# Design review: a minibinder for the MGS-like domain of carbamoyl phosphate synthase

The binder covered a mostly helical surface where leucine, methionine and aromatic side chains lay beside charged ones. That surface belonged to the MGS-like domain of the carbamoyl phosphate synthase large chain from Thermoanaerobacter sp. All structures and binding outcomes here were predicted by computer, not measured.

Target sequence: LKIPKKGKILLSIAERDFQEVPSLVEKLQSLGYEIYATYRTGKYLSLMGIHVNVISLDNAIKLLKDGYFDAVINTPTKGKKPDNTGFKLRRTAVEYRIPLFTSMDTIKAALNAVAKVNVNGLSILSINEYEEIQKDNVKNLVL

Starting binder, 82 residues: SKVYEEVAKKIREFAKSGGKDEKKFEELADSAYDKFSKIEDKDERKEVIRKAANLWVEKFQDAGDEYKDRMLDVFYYAENAN

Structure prediction before any mutation:
């Protein structure tokens, strides 16, 4: 599963992951992604000083079906209470074949891979530097 | 800060009471809005509200779902008050 190198990302994050979200969004925005968030996630980011486009669940679903978003980041809630918002977003993303990331670790790994490609595309690497990157890539793949 | 600690205490008390007491929530919300909106230094206001919002998020499992968004709105309005 690969994150697109640019585009528009829909974000709807479970409460337990909220404190990891500001740094994730800052990284995404530094890479040029346009971030949309559902209300609770978006309000939290605003209070953390991070500006994103806040969107309702209904409008997010409509835009997903129209192919507006290039990826969805939605982590599921834990516990017995239904995750109706998350379920609708995940089902729609799968049905319309939109890349879907459901864990903080998975999206972080995808972004690390994108960052390494961008560095390599901007410079000529020495043989030693190339070997170091290959070691890291093999380590990450063994996950 | 003293203002943060006063509101943080009320957040913890609301969560400890089961997070369903509307009157206790209203007391917390009114206190938070009043105290935070009166911080004249905008950078200090933002910092105090940020800390309170993070404490509130830590207490989400101890708060009824209906109060989660309402408290975030209170913080938002307090940050933007003149």
């Amino acid at each position: 599963l690969k994150i697109p190198k640019k585009g528009k990302i829909l974000l709807s994050i479970a409460e337990r992951d909220f404190q990891e979200v500001p740094s994730l969004v800052e990284k995404l925005q530094s890479l040029g992604y346009e971030i949309y968030a559902t209300y609770r996630t978006g309000k939290y980011l605003s209070l953390m000083g991070i500006h994103v486009n806040v969107i309702s669940l209904d409008n997010a679903i409509k835009l997903l079906k129209d192919g507006y978003f290039d990826a969805v980041i939605n982590t599921p809630t834990k516990g017995k209470k239904p995750d109706n918002t998350g379920f609708k977003l995940r089902r729609t993303a799968v049905e319309y074949r939109i890349p879907l990331f459901t864990s903080m670790d998975t999206i972080k790994a995808a972004l690390n891979a994108v960052a390494k490609v961008n560095v390599n595309g901007l410079s000529i690497l020495s043989i030693n530097e190339y070997e170091e990157i290959q070691k890291d890539n093999v380590k990450n793949l063994v996950l | 800060s003293k203002v943060y600690e006063e509101v943080a205490k009320k957040i913890r008390e609301f969560a400890k009471s089961g997070g369903k007491d509307e009157k206790k929530f209203e007391e917390l919300a009114d206190s938070a809005y009043d105290k935070f909106s009166k911080i004249e230094d905008k950078d200090e206001r933002k910092e105090v509200i940020r800390k309170a919002a993070n404490l509130w998020v830590e207490k989400f499992q101890d708060a009824g779902d209906e109060y989660k968004d309402r408290m975030l709105d209170v913080f938002y309005y307090a940050e933007n008050a003149n």

Each variant was built on the baseline, the best design up to that point, and compared with it. Residues belong to the binder unless marked as the target's.

## 1. p.Glu22Lys

This swap reversed the charge of Glu22, a helix 2 residue with no lasting target contact. The calculation was indifferent, and the baseline stayed. Lys22 also remained clear of the target, which probably explained the tie. Elsewhere, Phe60 left target Glu15 and Phe18, while Gln61 reached target Arg16.

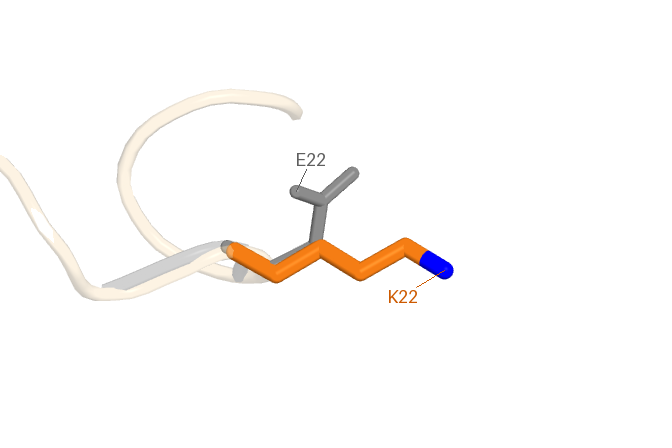
The p.Glu22Lys site, with the old side chain in gray overlaid on the new in orange; target residues, blue in other close-ups, are too distant to appear. Here and below, any dashes link polar atoms that lie close in one sampled model; the text follows the consensus of the predictions, so the two can differ.

## 2. p.Phe60Lys

Lysine replaced Phe60, a loop residue resting against target Glu15 and Phe18. The modelled interaction got weaker, and the swap was dropped. The binder could not be placed reliably, so its new contacts were unknown. A charge may have been poorly tolerated near the target's aromatic ring.

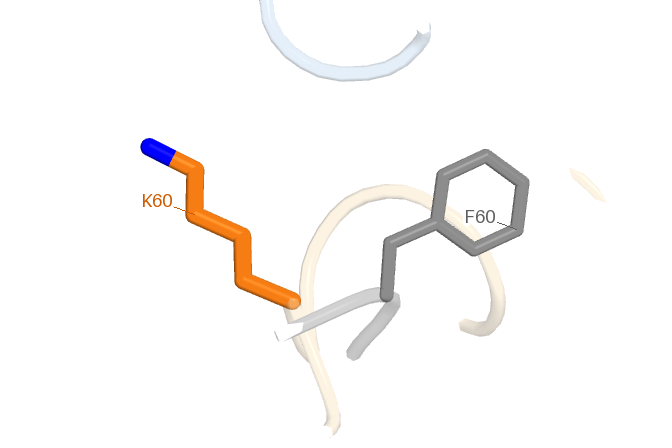
Overlay for p.Phe60Lys, with no target residue near enough to draw.

## 3. p.Asn54Val, p.Asp65Glu and p.Phe75Thr

In helix 3, Asn54 had hydrogen-bonded to target Tyr44 and touched target Met48. In helix 4, Asp65 had formed salt bridges with target Arg40 and Lys81, and Phe75 had leaned on target Leu47. The variant underperformed in silico and was set aside. No dependable pose emerged. Removing a hydrogen-bonding amide and a nonpolar ring could both have hurt, but no swap was isolated.

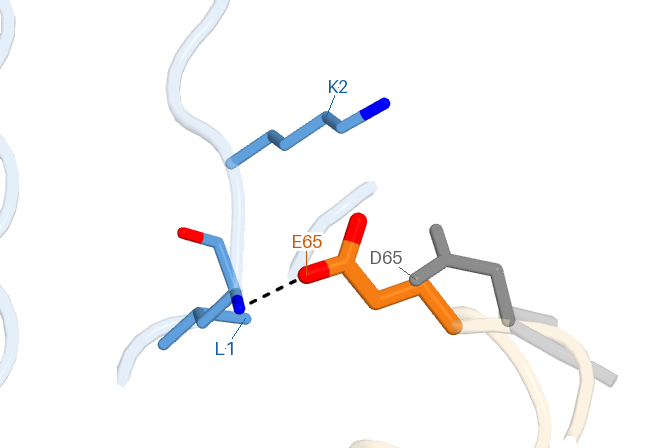
Overlay for p.Asp65Glu, with target Leu1 and Lys2.

## 4. p.Arg12Lys, p.Arg50Lys and p.Phe60Asn

Arg12 in helix 1 had no regular target partner, Arg50 in helix 3 lay against target Met48, and Phe60 met target Glu15 and Phe18. The calculation disfavored the combination, leaving the baseline unchanged. The binder's placement was uncertain. Both lysines preserved charge, whereas asparagine made the loop more polar, but their effects could not be separated.

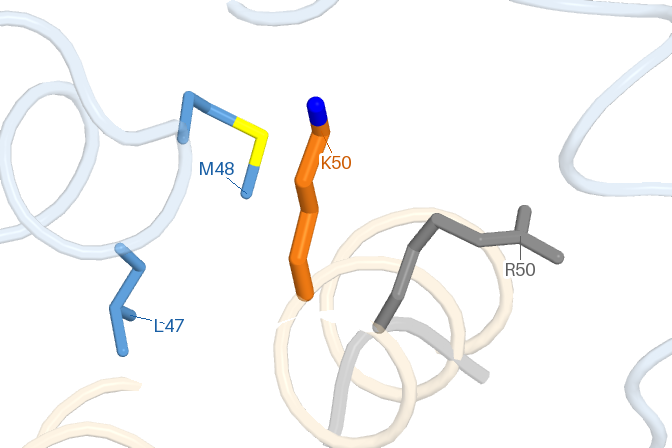
Overlay for p.Arg50Lys, with target Leu47 and Met48.

## 5. p.Asn54Phe and p.Val57Tyr

Aromatic rings replaced two helix 3 residues: Asn54, which contacted target Tyr44 and Met48, and Val57, which sat against target Phe18 and Tyr44. This pair underperformed in silico and was not kept. There was no trustworthy pose to inspect. The rings may have been too bulky for this face of the helix, and phenylalanine could not supply asparagine's hydrogen bond.

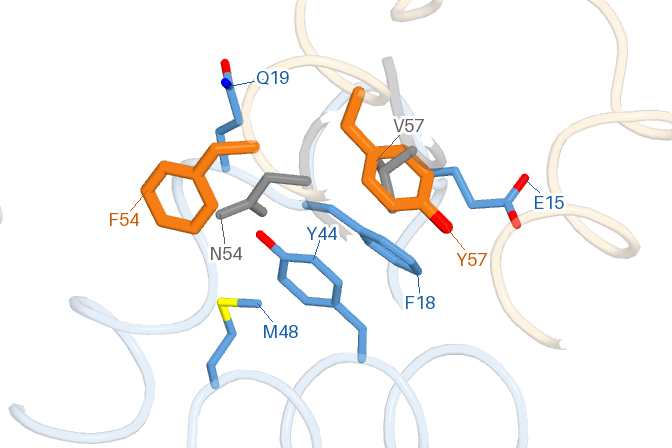
The p.Val57Tyr and p.Asn54Phe swaps, with target Glu15, Phe18, Gln19, Tyr44 and Met48.

## 6. p.Ala53Val and p.Glu79Gln

Ala53 in helix 3 rested on target Leu47, which Glu79 in helix 4 only grazed. The modelled interaction got much stronger, and both swaps entered the baseline.

In a shifted pose, Val53 contacted target Tyr44, Leu47 and Met48. Gln79 lay against target Leu47 and hydrogen-bonded to its backbone, to which Arg50 now bonded too. Asn54 traded target Met48 for Gln19, Val57 traded target Tyr44 for Glu15, and Phe60 left target Glu15. Valine plausibly filled the nonpolar patch better, while a neutral side chain at 79 may have approached it more easily than a carboxylate. Neither swap could be credited alone.

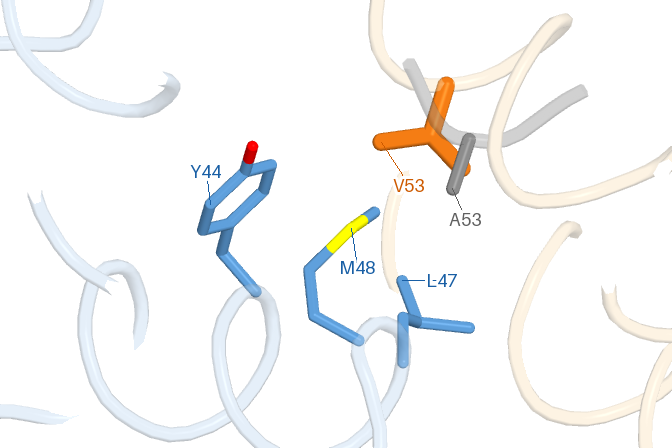
The p.Ala53Val swap, with target Tyr44, Leu47 and Met48.

## 7. p.Ile49Thr

Ile49 in helix 3, which just brushed target Leu47, became a smaller, polar threonine. Predicted binding held about level, so the swap was not adopted. Thr49 made the same glancing contact, suggesting a position too peripheral to matter much.

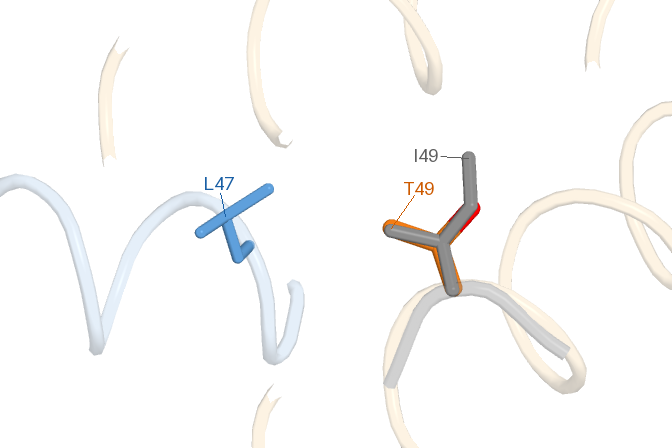
The p.Ile49Thr swap beside target Leu47.

## 8. p.Lys20Tyr and p.Val48Ile

Neither Lys20, in a loop, nor Val48, in helix 3, consistently touched the target. The pair was disfavored by the calculation and discarded. The new side chains also stayed off the target. Leu72 lost its contact with target Lys43, but other contacts formed, so the interface offered no clear explanation.

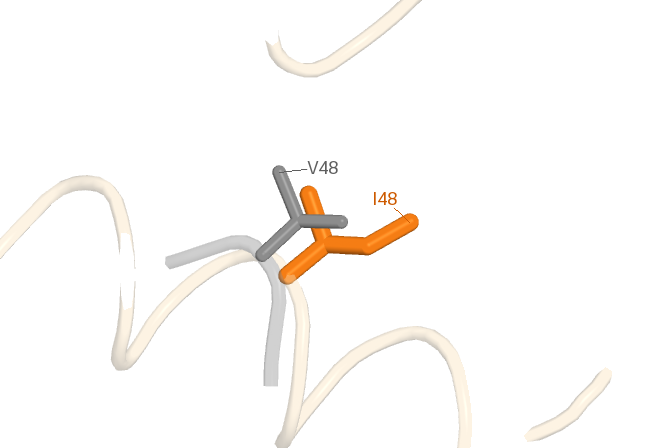
The p.Val48Ile site, with no target residue in drawing range.

## 9. p.Asn54Tyr and p.Gln61Tyr

Asn54 had touched target Gln19 and hydrogen-bonded to target Tyr44, while the loop residue Gln61 lay against target Arg16. With tyrosine at both positions, the modelled interaction got far weaker, and the baseline stood.

Tyr54 still met target Gln19 but lacked the hydrogen bond, and Tyr61 touched target Glu15 and Arg16. The pose moved, separating Val53 from target Leu47, Val57 from target Glu15 and Leu72 from target Lys43. Every variant replacing Asn54 had underperformed in silico, hinting that its small amide mattered, although other swaps always came along.

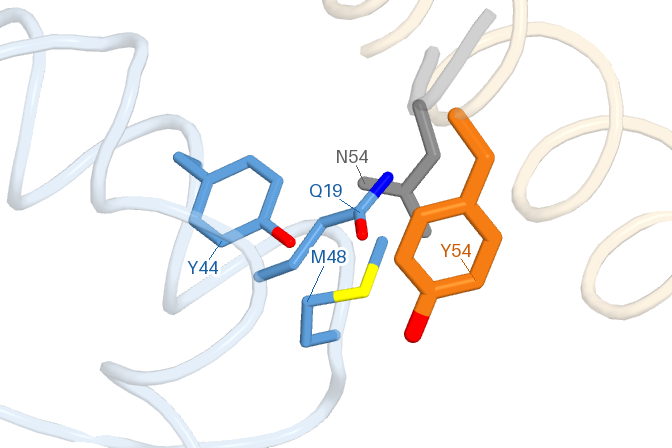
The p.Asn54Tyr swap, with target Gln19, Tyr44 and Met48.

## 10. p.Phe60Ala

Phe60, by now without a persistent target contact, was trimmed to alanine. The variant slightly outperformed the baseline in silico and replaced it. Ala60 did not engage the target either, but Val57 regained target Tyr44. A small nonpolar residue may have let helix 3 settle without adding the charge or polarity of lysine or asparagine, though those had been tried on a different baseline.

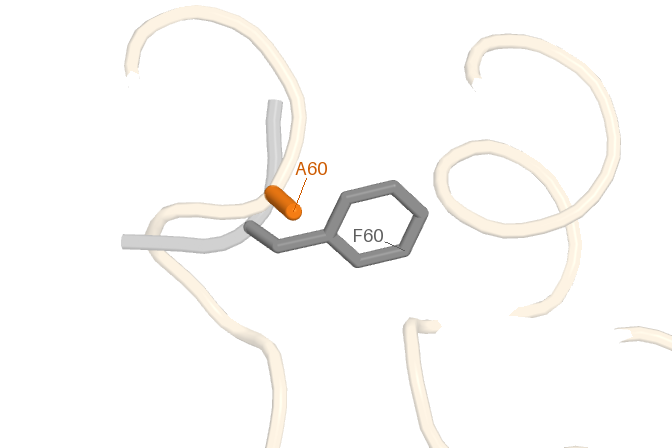
The p.Phe60Ala site, with no target residue close enough to show.

## 11. p.Ile49Thr

Threonine again replaced Ile49, still at the fringe of target Leu47, this time alongside Ala60. The calculation showed no real preference, and isoleucine stayed. Thr49 skimmed the same leucine, and Lys68 stopped packing against target Glu15 at no evident cost.

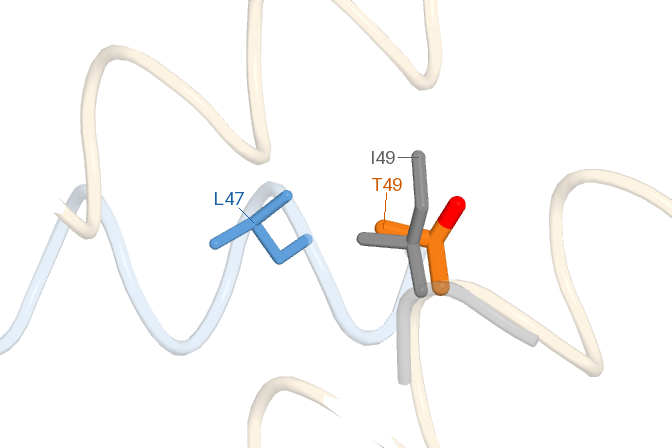
Target Leu47 and the p.Ile49Thr swap.

## 12. p.Lys20Tyr

The loop residue Lys20, which lacked a stable target contact, was changed alone. The modelled interaction was essentially unchanged, and the baseline remained. Tyr20 reached target Lys81 only faintly, and Arg50 gained a hydrogen bond to the backbone of target Met48. This cast suspicion on p.Val48Ile in variant 8, although the baselines differed.

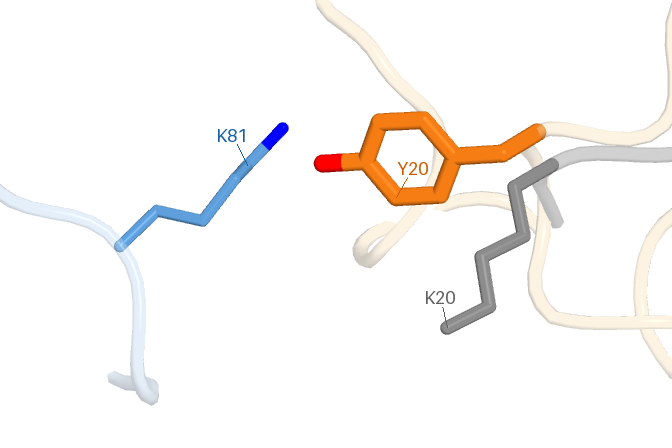
The p.Lys20Tyr swap, with target Lys81.

## 13. p.Phe36Leu, p.Ile49Thr and p.Tyr77Glu

Phe36 in helix 2 and Tyr77 in helix 4 had no sustained target contacts, and Ile49 grazed target Leu47. The calculation slightly favored the trio, and all three were carried forward. Contacts stayed as they were and did not explain the gain. Since p.Ile49Thr alone had been neutral, the other swaps or the combination were presumably responsible.

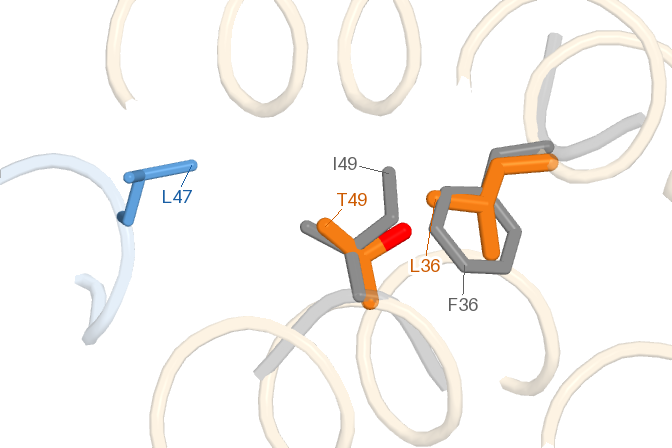
The p.Ile49Thr and p.Phe36Leu swaps, with target Leu47.

## 14. p.Tyr76Ser

Tyr76 in helix 4 lay against target Lys43 before it was shortened to serine. The variant performed about equally in silico and was not retained. Ser76 only brushed target Lys43 and Leu47, while Lys68 lost its packing with target Glu15, and Gln79 with target Leu47. The ring appeared dispensable.

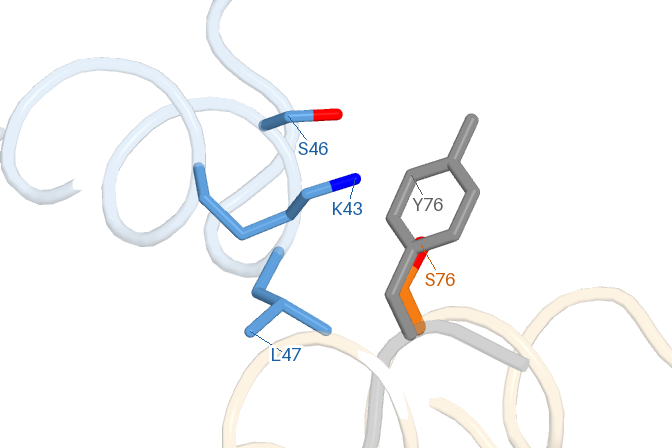
The p.Tyr76Ser swap, with target Lys43, Ser46 and Leu47.

## 15. p.Gln79Met

Methionine replaced Gln79, which touched target Leu47 and hydrogen-bonded to its backbone. Predicted binding hardly moved, so glutamine stayed. Met79 kept the packing without the bond. Leu72 reached target Leu47 and Asp65 reached target Lys81, while Asp69 and Asp73 let go of target Tyr39. Either the backbone bond contributed little or the new packing offset its loss.

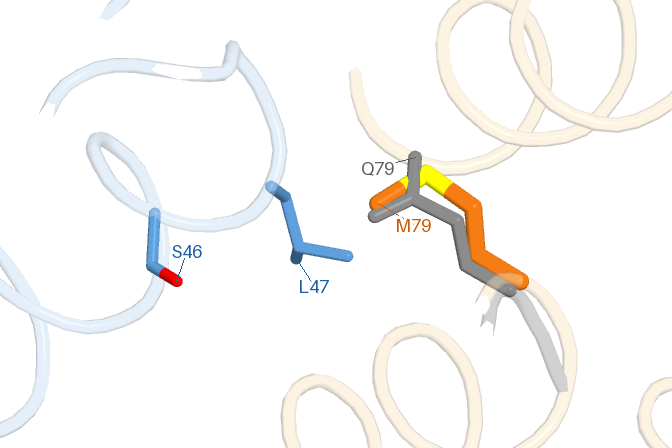
The p.Gln79Met swap, with target Ser46 and Leu47.

## 16. p.Val57Trp, p.Gln61Tyr and p.Asp73Ala

Val57 had contacted target Glu15, Phe18 and Tyr44, and Gln61 had met target Arg16. Asp73 in helix 4 had made a hydrogen bond to target Tyr39 and a salt bridge to target Lys43. The calculation strongly disfavored this variant, and it was dropped.

Trp57 kept valine's partners, and Tyr61 added a hydrogen bond to target Arg16. Ala73 lost both polar links, while Asp69 parted from target Tyr39 and Tyr76 from target Lys43. A loosened helix 4 was one plausible cause and crowding by the rings another. Notably, p.Gln61Tyr appeared in both of the steepest predicted declines, but was never tried alone.

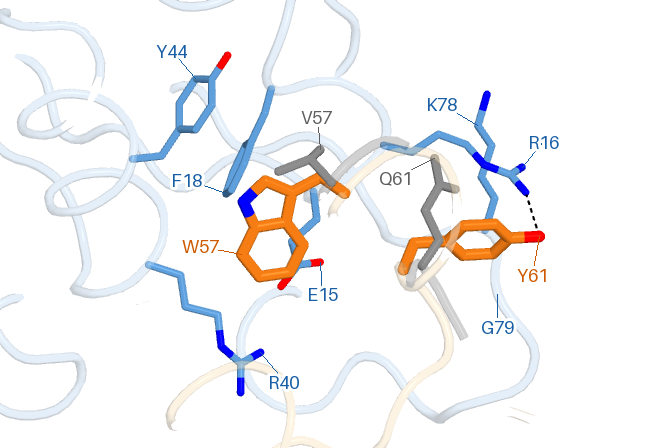
The p.Val57Trp and p.Gln61Tyr swaps, with target residues including Glu15, Arg16, Phe18, Arg40 and Tyr44.

## The resulting design and the target's preferences

Variant 13 was the best overall. It carried p.Phe36Leu, p.Ile49Thr, p.Ala53Val, p.Phe60Ala, p.Tyr77Glu and p.Glu79Gln, and far outperformed the start in silico, with a confidently modelled interface.

Final binder: SKVYEEVAKKIREFAKSGGKDEKKFEELADSAYDKLSKIEDKDERKEVTRKAVNLWVEKAQDAGDEYKDRMLDVFYEAQNAN

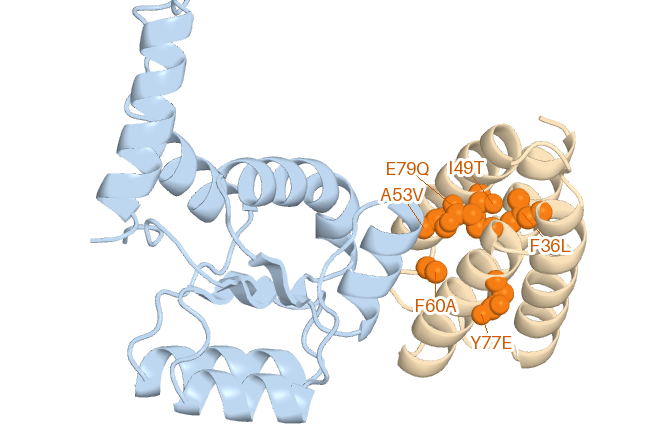
The whole final complex, with the target pale blue, the binder pale orange and side chains differing from the start as orange spheres.

The predictions favored close coverage of target Tyr44, Leu47 and Met48. On helix 3, that meant compact nonpolar valines at 53 and 57, a hydrogen-bonding asparagine at 54, and Arg50 reaching the target backbone. Helix 4 covered target Leu47 with Phe75 and an uncharged residue at 79, where glutamine and methionine served about equally.

The favored design also matched the neighboring charges: Asp65 and Asp69 paired with target Arg40, Asp73 with target Lys43, and Lys68 with target Glu15. Leu72 lay along target Arg40 and Lys43, and Gln61 along target Arg16. None of these was tested singly. Positions 49 and 76 tolerated smaller polar residues, and alanine suited position 60.

The calculation disfavored lysine at 60, along with combinations that replaced Asn54, put large aromatics at 57 or 61, or removed the acid at 73.